Client: The target is the rodent KHDC1-like protein, or possibly one domain of it, and the binder is a 67-residue minibinder.

Target: MGAWWTWPENFDAPLVFYLTEEQEKVIFGQGDAFLPCIEKHSHTLIQLEPWFTATSHTQVTVVGPPKAKQWLRNMVQYLGHQDARCQAQGLEMLQHVRSQPLTKEDLAFSFIACPDTVLLLS

Starting binder: NEEEEEEELEEAIETAMKFLQSFLEVVAKRRKRAFGGGASDDDLEALKERIKKKFRRFIRIDYNKDQ

Here is the predicted structure of the unmutated complex.
């Protein structure tokens, strides 16, 4: 099977972003209970580290295929969007990746990464 | 047989560990910056070992997910 971790280029250019404590609980659940299933389903390895600056933030570092990293980036952007329709789409993406593996079709959606639904015509 | 399959998996894991080295350096470098240089070499090595242990487990789970 063509597992993504057998390809060295998938460890290049890790995706890094930061989450508040509240965002971490939304995405990964209490005690990061959903982290393993999100990793498995998104085809990525995700490292969470405490980021102790002024508040309790979590630094997220992701390796995996570029399209998988982009999909996760888009999900987080939708979840944090000020528009309630975008927030609802982010939640739908989150519920999807928690429950089932991302397909090539799912990842093509994240490749055309715009925050509004009108740009999801791929 | 089971013994040959386990050896092949361990070889694949060790190969993937080589790929992980650049990621380990990125995470360790960022932790060192976050703590203003207060993180010791022992702390950074402990972090790398924790990530390696996670990755080894991750690979074994992923290897079996097709079943």
């Amino acid at each position: 099977m063509g597992a993504w971790w057998t390809w060295p280029e998938n460890f290049d250019a890790p995706l890094v972003f930061y989450l508040t404590e509240e965002q971490e609980k939304v995405i990964f659940g209490q005690g990061d209970a959903f982290l393993p299933c999100i990793e498995k389903h998104s085809h990525t390895l995700i490292q969470l580290e405490p980021w102790f600056t002024a508040t309790s933030h979590t630094q997220v570092t992701v390796v995996g295929p570029p399209k998988a990293k982009q999909w996760l980036r888009n999900m987080v952007q939708y979840l944090g969007h000020q528009d309630a329709r975008c927030q609802a789409q982010g939640l739908e993406m989150l519920q999807h990746v928690r429950s089932q593996p991302l397909t090539k079709e799912d990842l093509a959606f994240s490749f055309i990464a715009c925050p509004d639904t009108v740009l999801l015509l791929s | 047989n089971e013994e040959e399959e386990e050896e092949e998996l361990e070889e694949a894991i060790e190969t993937a560990m080589k790929f992980l080295q650049s990621f380990l350096e990125v995470v360790a470098k960022r932790r060192k910056r976050a703590f203003g240089g207060g993180a010791s070499d022992d702390d950074l090595e402990a972090l790398k070992e924790r990530i390696k242990k996670k990755f080894r487990r991750f690979i074994r789970i992923d290897y079996n997910k097709d079943q």

What is the site like?

Consultant: The target offers an aromatic patch around W4, W5, W7 and F11, strands bearing L45, Q47, E49, W51, T61 and V63, and a helix with charged E39 and K40. Two binder helices lie across these. All structures and binding changes here are predictions, not measurements.

Client: How does the binder fare with F19I+F23D+I51A+I59F?

Consultant: That mutant is predicted to be severely damaging, with no reliable placement on the target. Binder F19 originally covers the target's aromatic patch, and F23 meets target P14, Q47, T61 and V63. Burying aspartate there could be costly, though any of the substitutions may contribute.

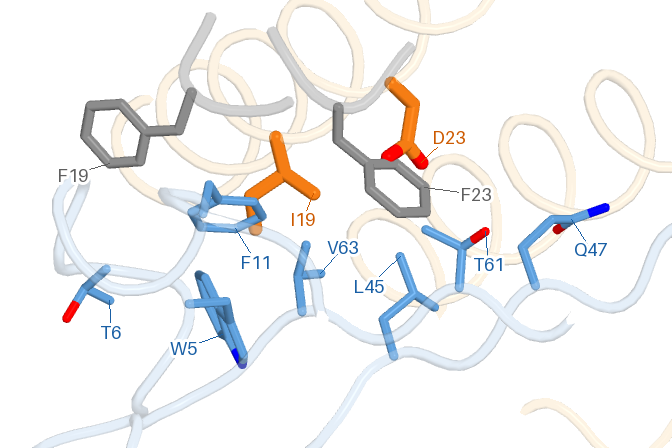
F19I and F23D laid onto the parent's pose near target F11, T61 and V63, with old side chains gray, new ones orange and target residues blue. Here and below, any dashes link polar atoms that lie close in one sampled model; the text follows the consensus of the predictions, so the two can differ.

Client: What about F19Y+R31K+R33A+F58L?

Consultant: This is predicted to be advantageous and becomes the parent sequence. In helix 1, tyrosine keeps the aromatic contacts, lysine keeps the salt bridge to target E49, and position 33 stays off the interface. In helix 2, L58 retains target W4, E39 and L45 but loses T44. Binder F23 also gains target L45. These modest shifts don't clearly explain the gain.

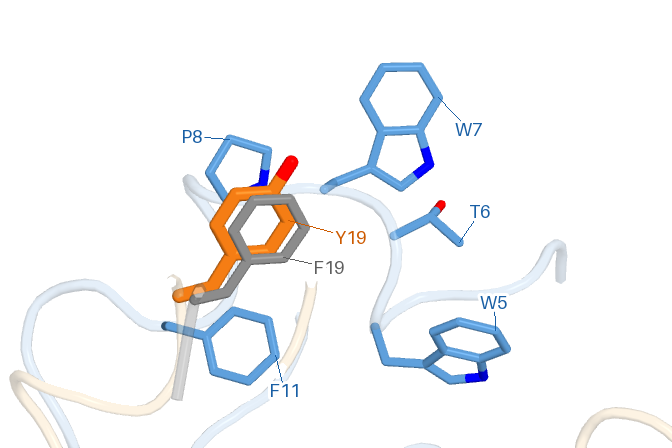
F19Y beside target T6, W7, P8 and F11.

Client: And V26Q+K54R?

Consultant: The pair is predicted to be advantageous, so both carry forward. Q26 reaches target P14, where valine had no steady contact in the parent. R54 gives up packing against target L45, keeps the E39 salt bridge and I46 backbone hydrogen bond, and adds a bond to Q47. Arginine's extra donors may suit this polar spot. Binder R30 also gains hydrogen bonds to target Q59 and T61.

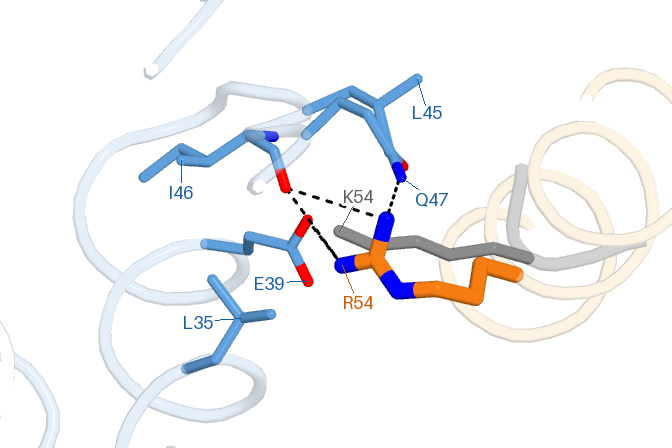
K54R with target E39, I46 and Q47.

Client: What happens with L47N+F55I?

Consultant: Heavily damaging is the prediction, and the binder's position becomes uncertain. In the parent, L47 rests against target E49, while F55 sits among target W4, W5, F11 and L45. Isoleucine may underfill that hollow, and asparagine may weaken helix 2.

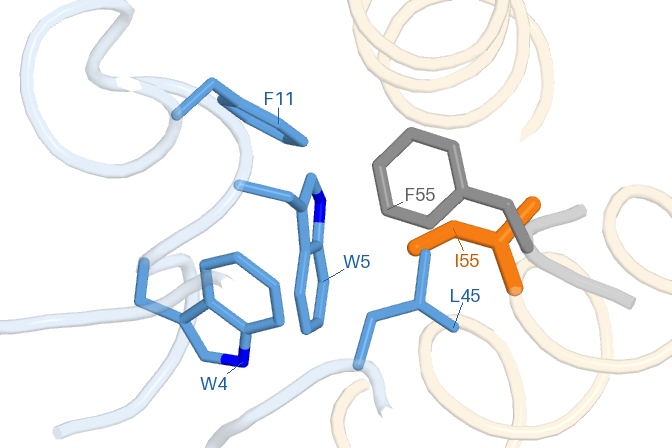
F55I amid target W4, W5, F11 and L45.

Client: How about F23I+K65E?

Consultant: It is predicted to be advantageous and gives the new parent sequence. Binder K65 placed a positive charge beside target K40; glutamate turns that into a salt bridge, a plausible source of the gain. I23 keeps target P14 and V63 while giving up Q47 and T61, so its own contribution is unclear.

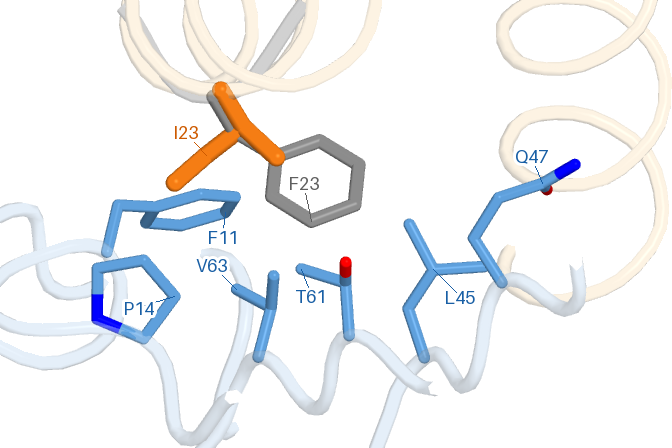
F23I near target P14, Q47, T61 and V63.

Client: What does I23A+I59Y do?

Consultant: The mutant is predicted to be very damaging. Alanine only grazes target P14 and V63, probably leaving a gap, and binder V27 and R30 shift their contacts. Y59 still meets target W5, although its bulk could also matter.

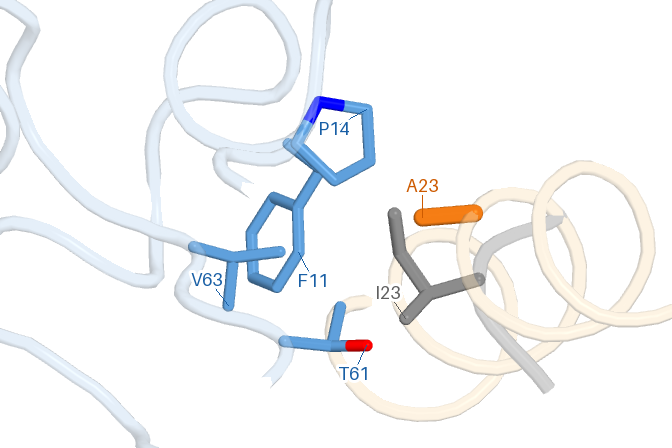
I23A facing target F11, P14 and V63.

Client: And L20S+I59M?

Consultant: These are predicted to be strongly damaging together. S20 still touches target F11, and M59 touches target W5, but binder F55 loses target W4 and W5. Small, polar serine may support this hydrophobic cluster poorly, or flexible methionine may unsettle it.

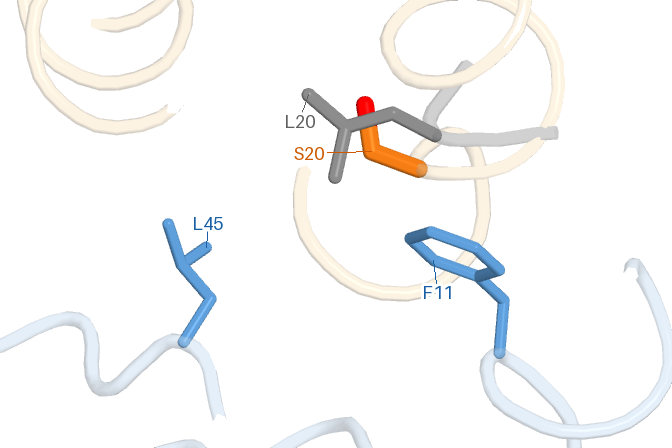
L20S near target F11 and L45.

Client: What of A16R+V27R+L58K+D62E?

Consultant: It is predicted to be severely damaging, and no dependable complex emerges. In the parent, A16 skims target W5 and F11, V27 meets T61, L58 meets E39 and L45, and D62 hydrogen-bonds to W5. Long, charged side chains may fit badly at the three formerly nonpolar positions.

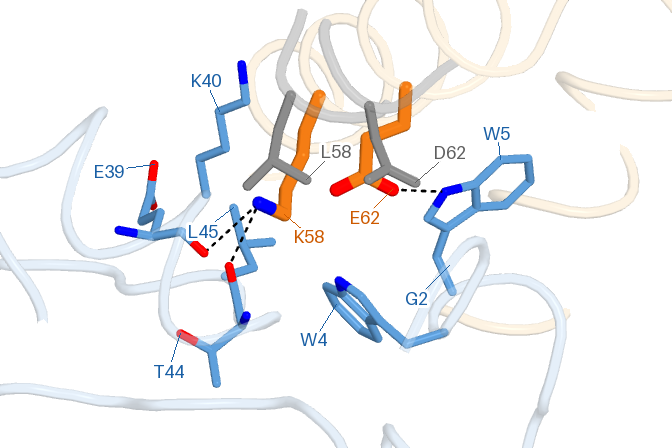
L58K and D62E near target W5, E39 and L45.

Client: How does L20Y+F35H+R54H+F55I come out?

Consultant: Very damaging, by prediction. Y20 extends beyond target F11 to L45, Q47 and V63, but H35 loses target W51. H54 swaps the E39 salt bridge for a hydrogen bond and loses the target's I46 backbone. I55 keeps only target L45. The losses apparently outweigh the new contacts.

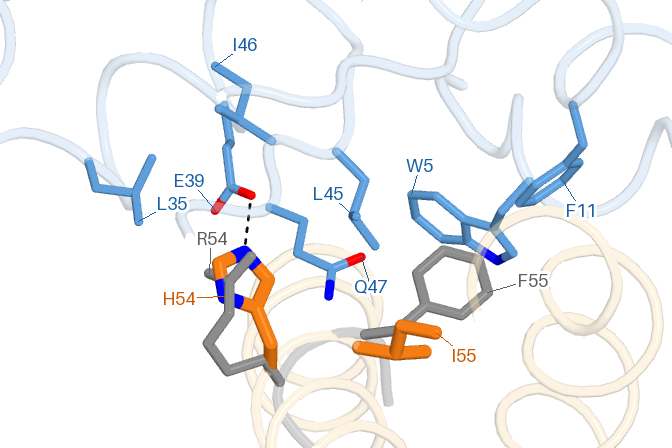
R54H and F55I near target W5, F11, E39 and L45.

Client: And Y19W+R30N?

Consultant: That is predicted to be damaging, though less drastically. W19 keeps the target's aromatic patch and adds T6. N30 touches target W51 instead of V16, Q59 and T61, and binder F35 loses W51. Either tryptophan's bulk or this rearrangement could be responsible.

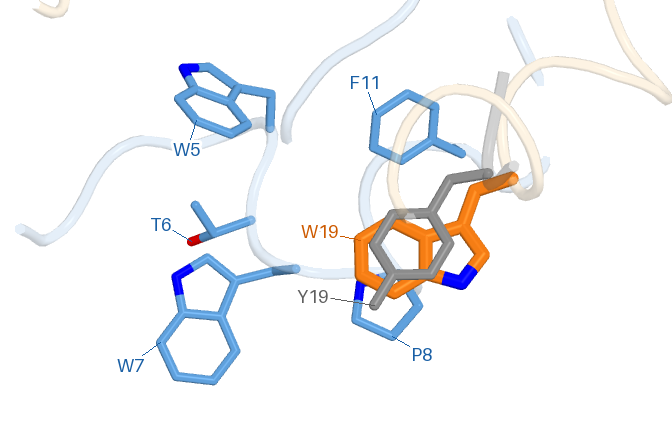
Y19W against target W7, P8 and F11.

Client: What about A12L+R30D?

Consultant: The pair is predicted to be tolerated, with no real change, so the parent sequence stays. Leucine meets target W5 as alanine did. D30 only brushes target W51 and Q59, which suggests that arginine's hydrogen bonds are dispensable, unless leucine compensates.

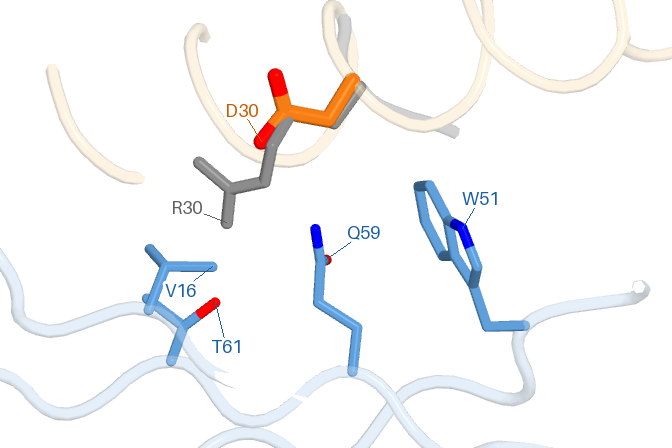
R30D near target V16, W51, Q59 and T61.

Client: What happens with K31D+R54M?

Consultant: This mutant is predicted to be highly damaging and has no trustworthy docked position. Both substitutions remove salt-bridge partners. Aspartate would face the like charge of target E49, and methionine cannot pair with target E39 or donate a side-chain hydrogen bond to the I46 backbone.

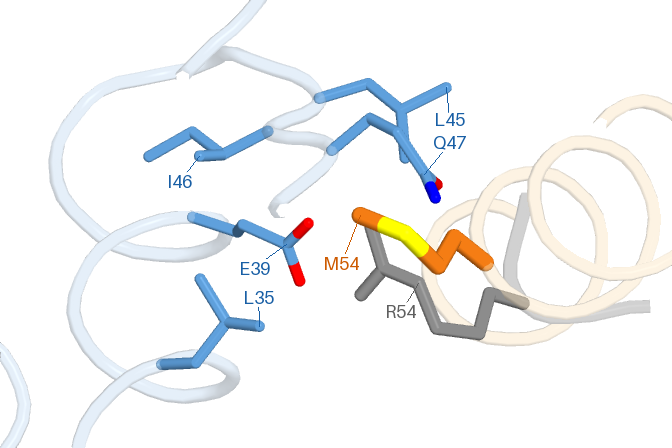
R54M beside target E39 and I46.

Client: And L47Y+F55H?

Consultant: It is predicted to be severely damaging, again without a settled pose. Histidine keeps a ring at binder position 55, but is probably too small and polar for the hollow by target W5 and F11. Tyrosine might also crowd target E49.

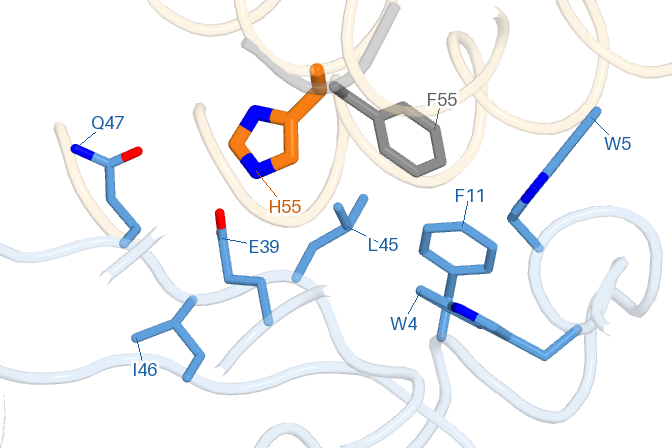
F55H among target W4, W5, F11 and L45.

Client: How about Q26F+R30Q+F35L+K48R?

Consultant: Together they are predicted to be tolerated, with no net gain, and none is kept. F26 reaches target V16 and T61, which Q30 leaves, so the ring may replace arginine's contribution. Binder L35 loses target W51 and F52, and position 48 remains off the interface.

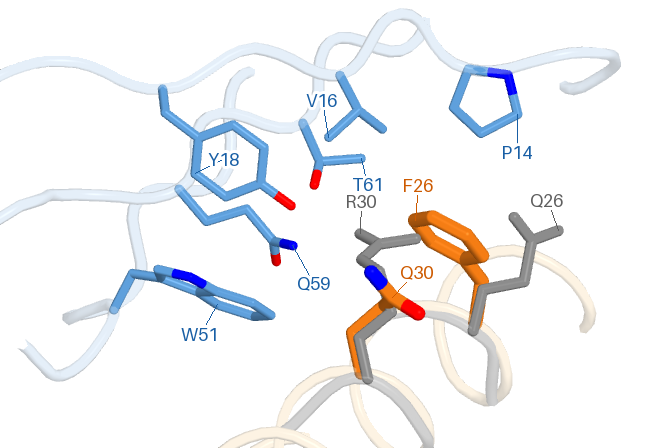
R30Q and Q26F near target V16, Q59 and T61.

Client: What does I23W+L58Y do?

Consultant: The prediction is strongly damaging. W23 adds target Q47 and T61, while Y58 loses target L45 but hydrogen-bonds to W4 and the T44 backbone. Binder A12, V27 and R30 all lose contacts, so the larger rings may prop the helices away.

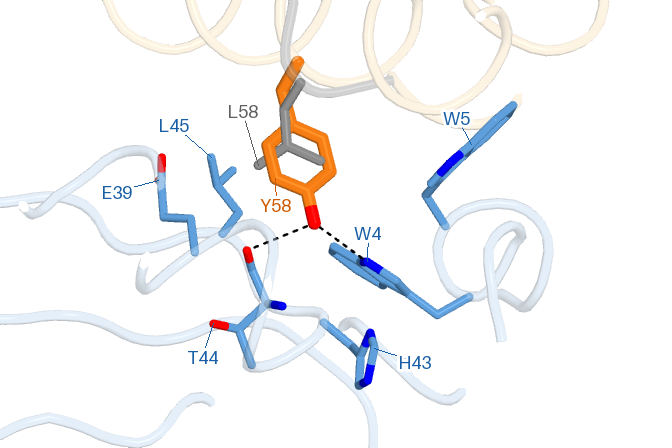
L58Y near target W4, E39, T44 and L45.

Client: And A12E+Q26S+L47F+D62N?

Consultant: That mutant is predicted to be very damaging. E12 gains a hydrogen bond to target W5 as N62 loses one. S26 has no steady contact, F47 still meets target E49, and binder Y19 loses target W7. The aromatic patch may be disturbed, but no single cause stands out.

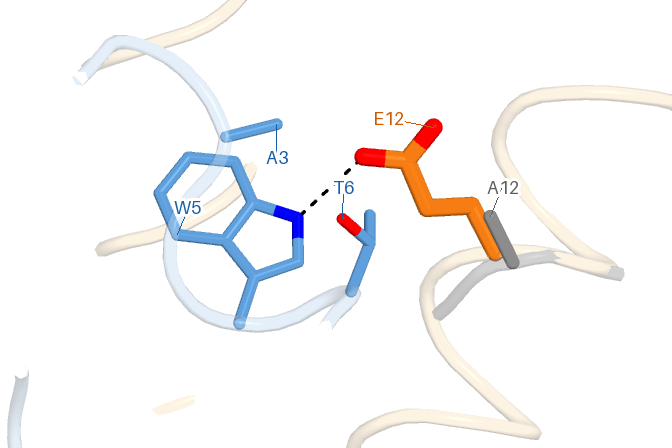
A12E beside target W5 and T6.

Client: What about I23V+Q26M?

Consultant: It is predicted to be tolerated, leaving binding about level, and the parent sequence stands. Valine preserves contact with target P14 and V63, and methionine lies against P14, which glutamine only skimmed. A smaller branched side chain seems sufficient at 23, at least alongside methionine.

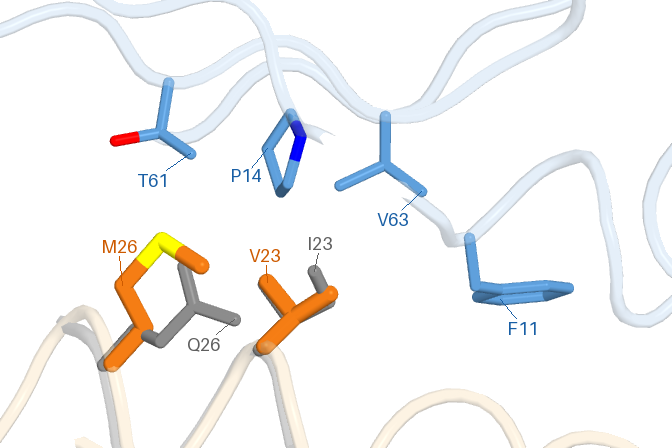
I23V and Q26M near target P14 and V63.

Client: Which design is best overall?

Consultant: The one carrying F19Y+F23I+V26Q+R31K+R33A+K54R+F58L+K65E. It is predicted to bind far better than the start, with a confidently modelled interface.

Final binder: NEEEEEEELEEAIETAMKYLQSILEQVAKRKKAAFGGGASDDDLEALKERIKKRFRRLIRIDYNEDQ

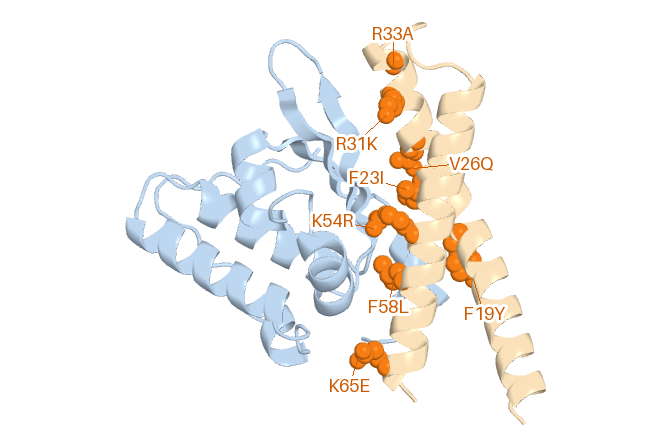
The final complex, with the target pale blue, the binder pale orange and side chains differing from the start as orange spheres.

Client: So what does this target want from a binder?

Consultant: The predictions favor a hydrophobic core against the target's aromatic patch and L45: tyrosine or phenylalanine at binder position 19, phenylalanine at 55, leucine at 20 and 58, and isoleucine at 59. Isoleucine or valine at 23 suits target P14 and V63.

Around that core, they favor complementary charges: binder K31 for target E49, R54 for target E39 and the I46 backbone, and E65 for target K40. Binder D62 supplies a hydrogen bond to target W5. Positions 26 and 30 appear more forgiving.

They disfavor charged or very small side chains in the core, replacing F55, enlarging 23 and 58 together, and removing the positive charges at 31 and 54. Since the substitutions come in groups, each single-position preference remains an inference.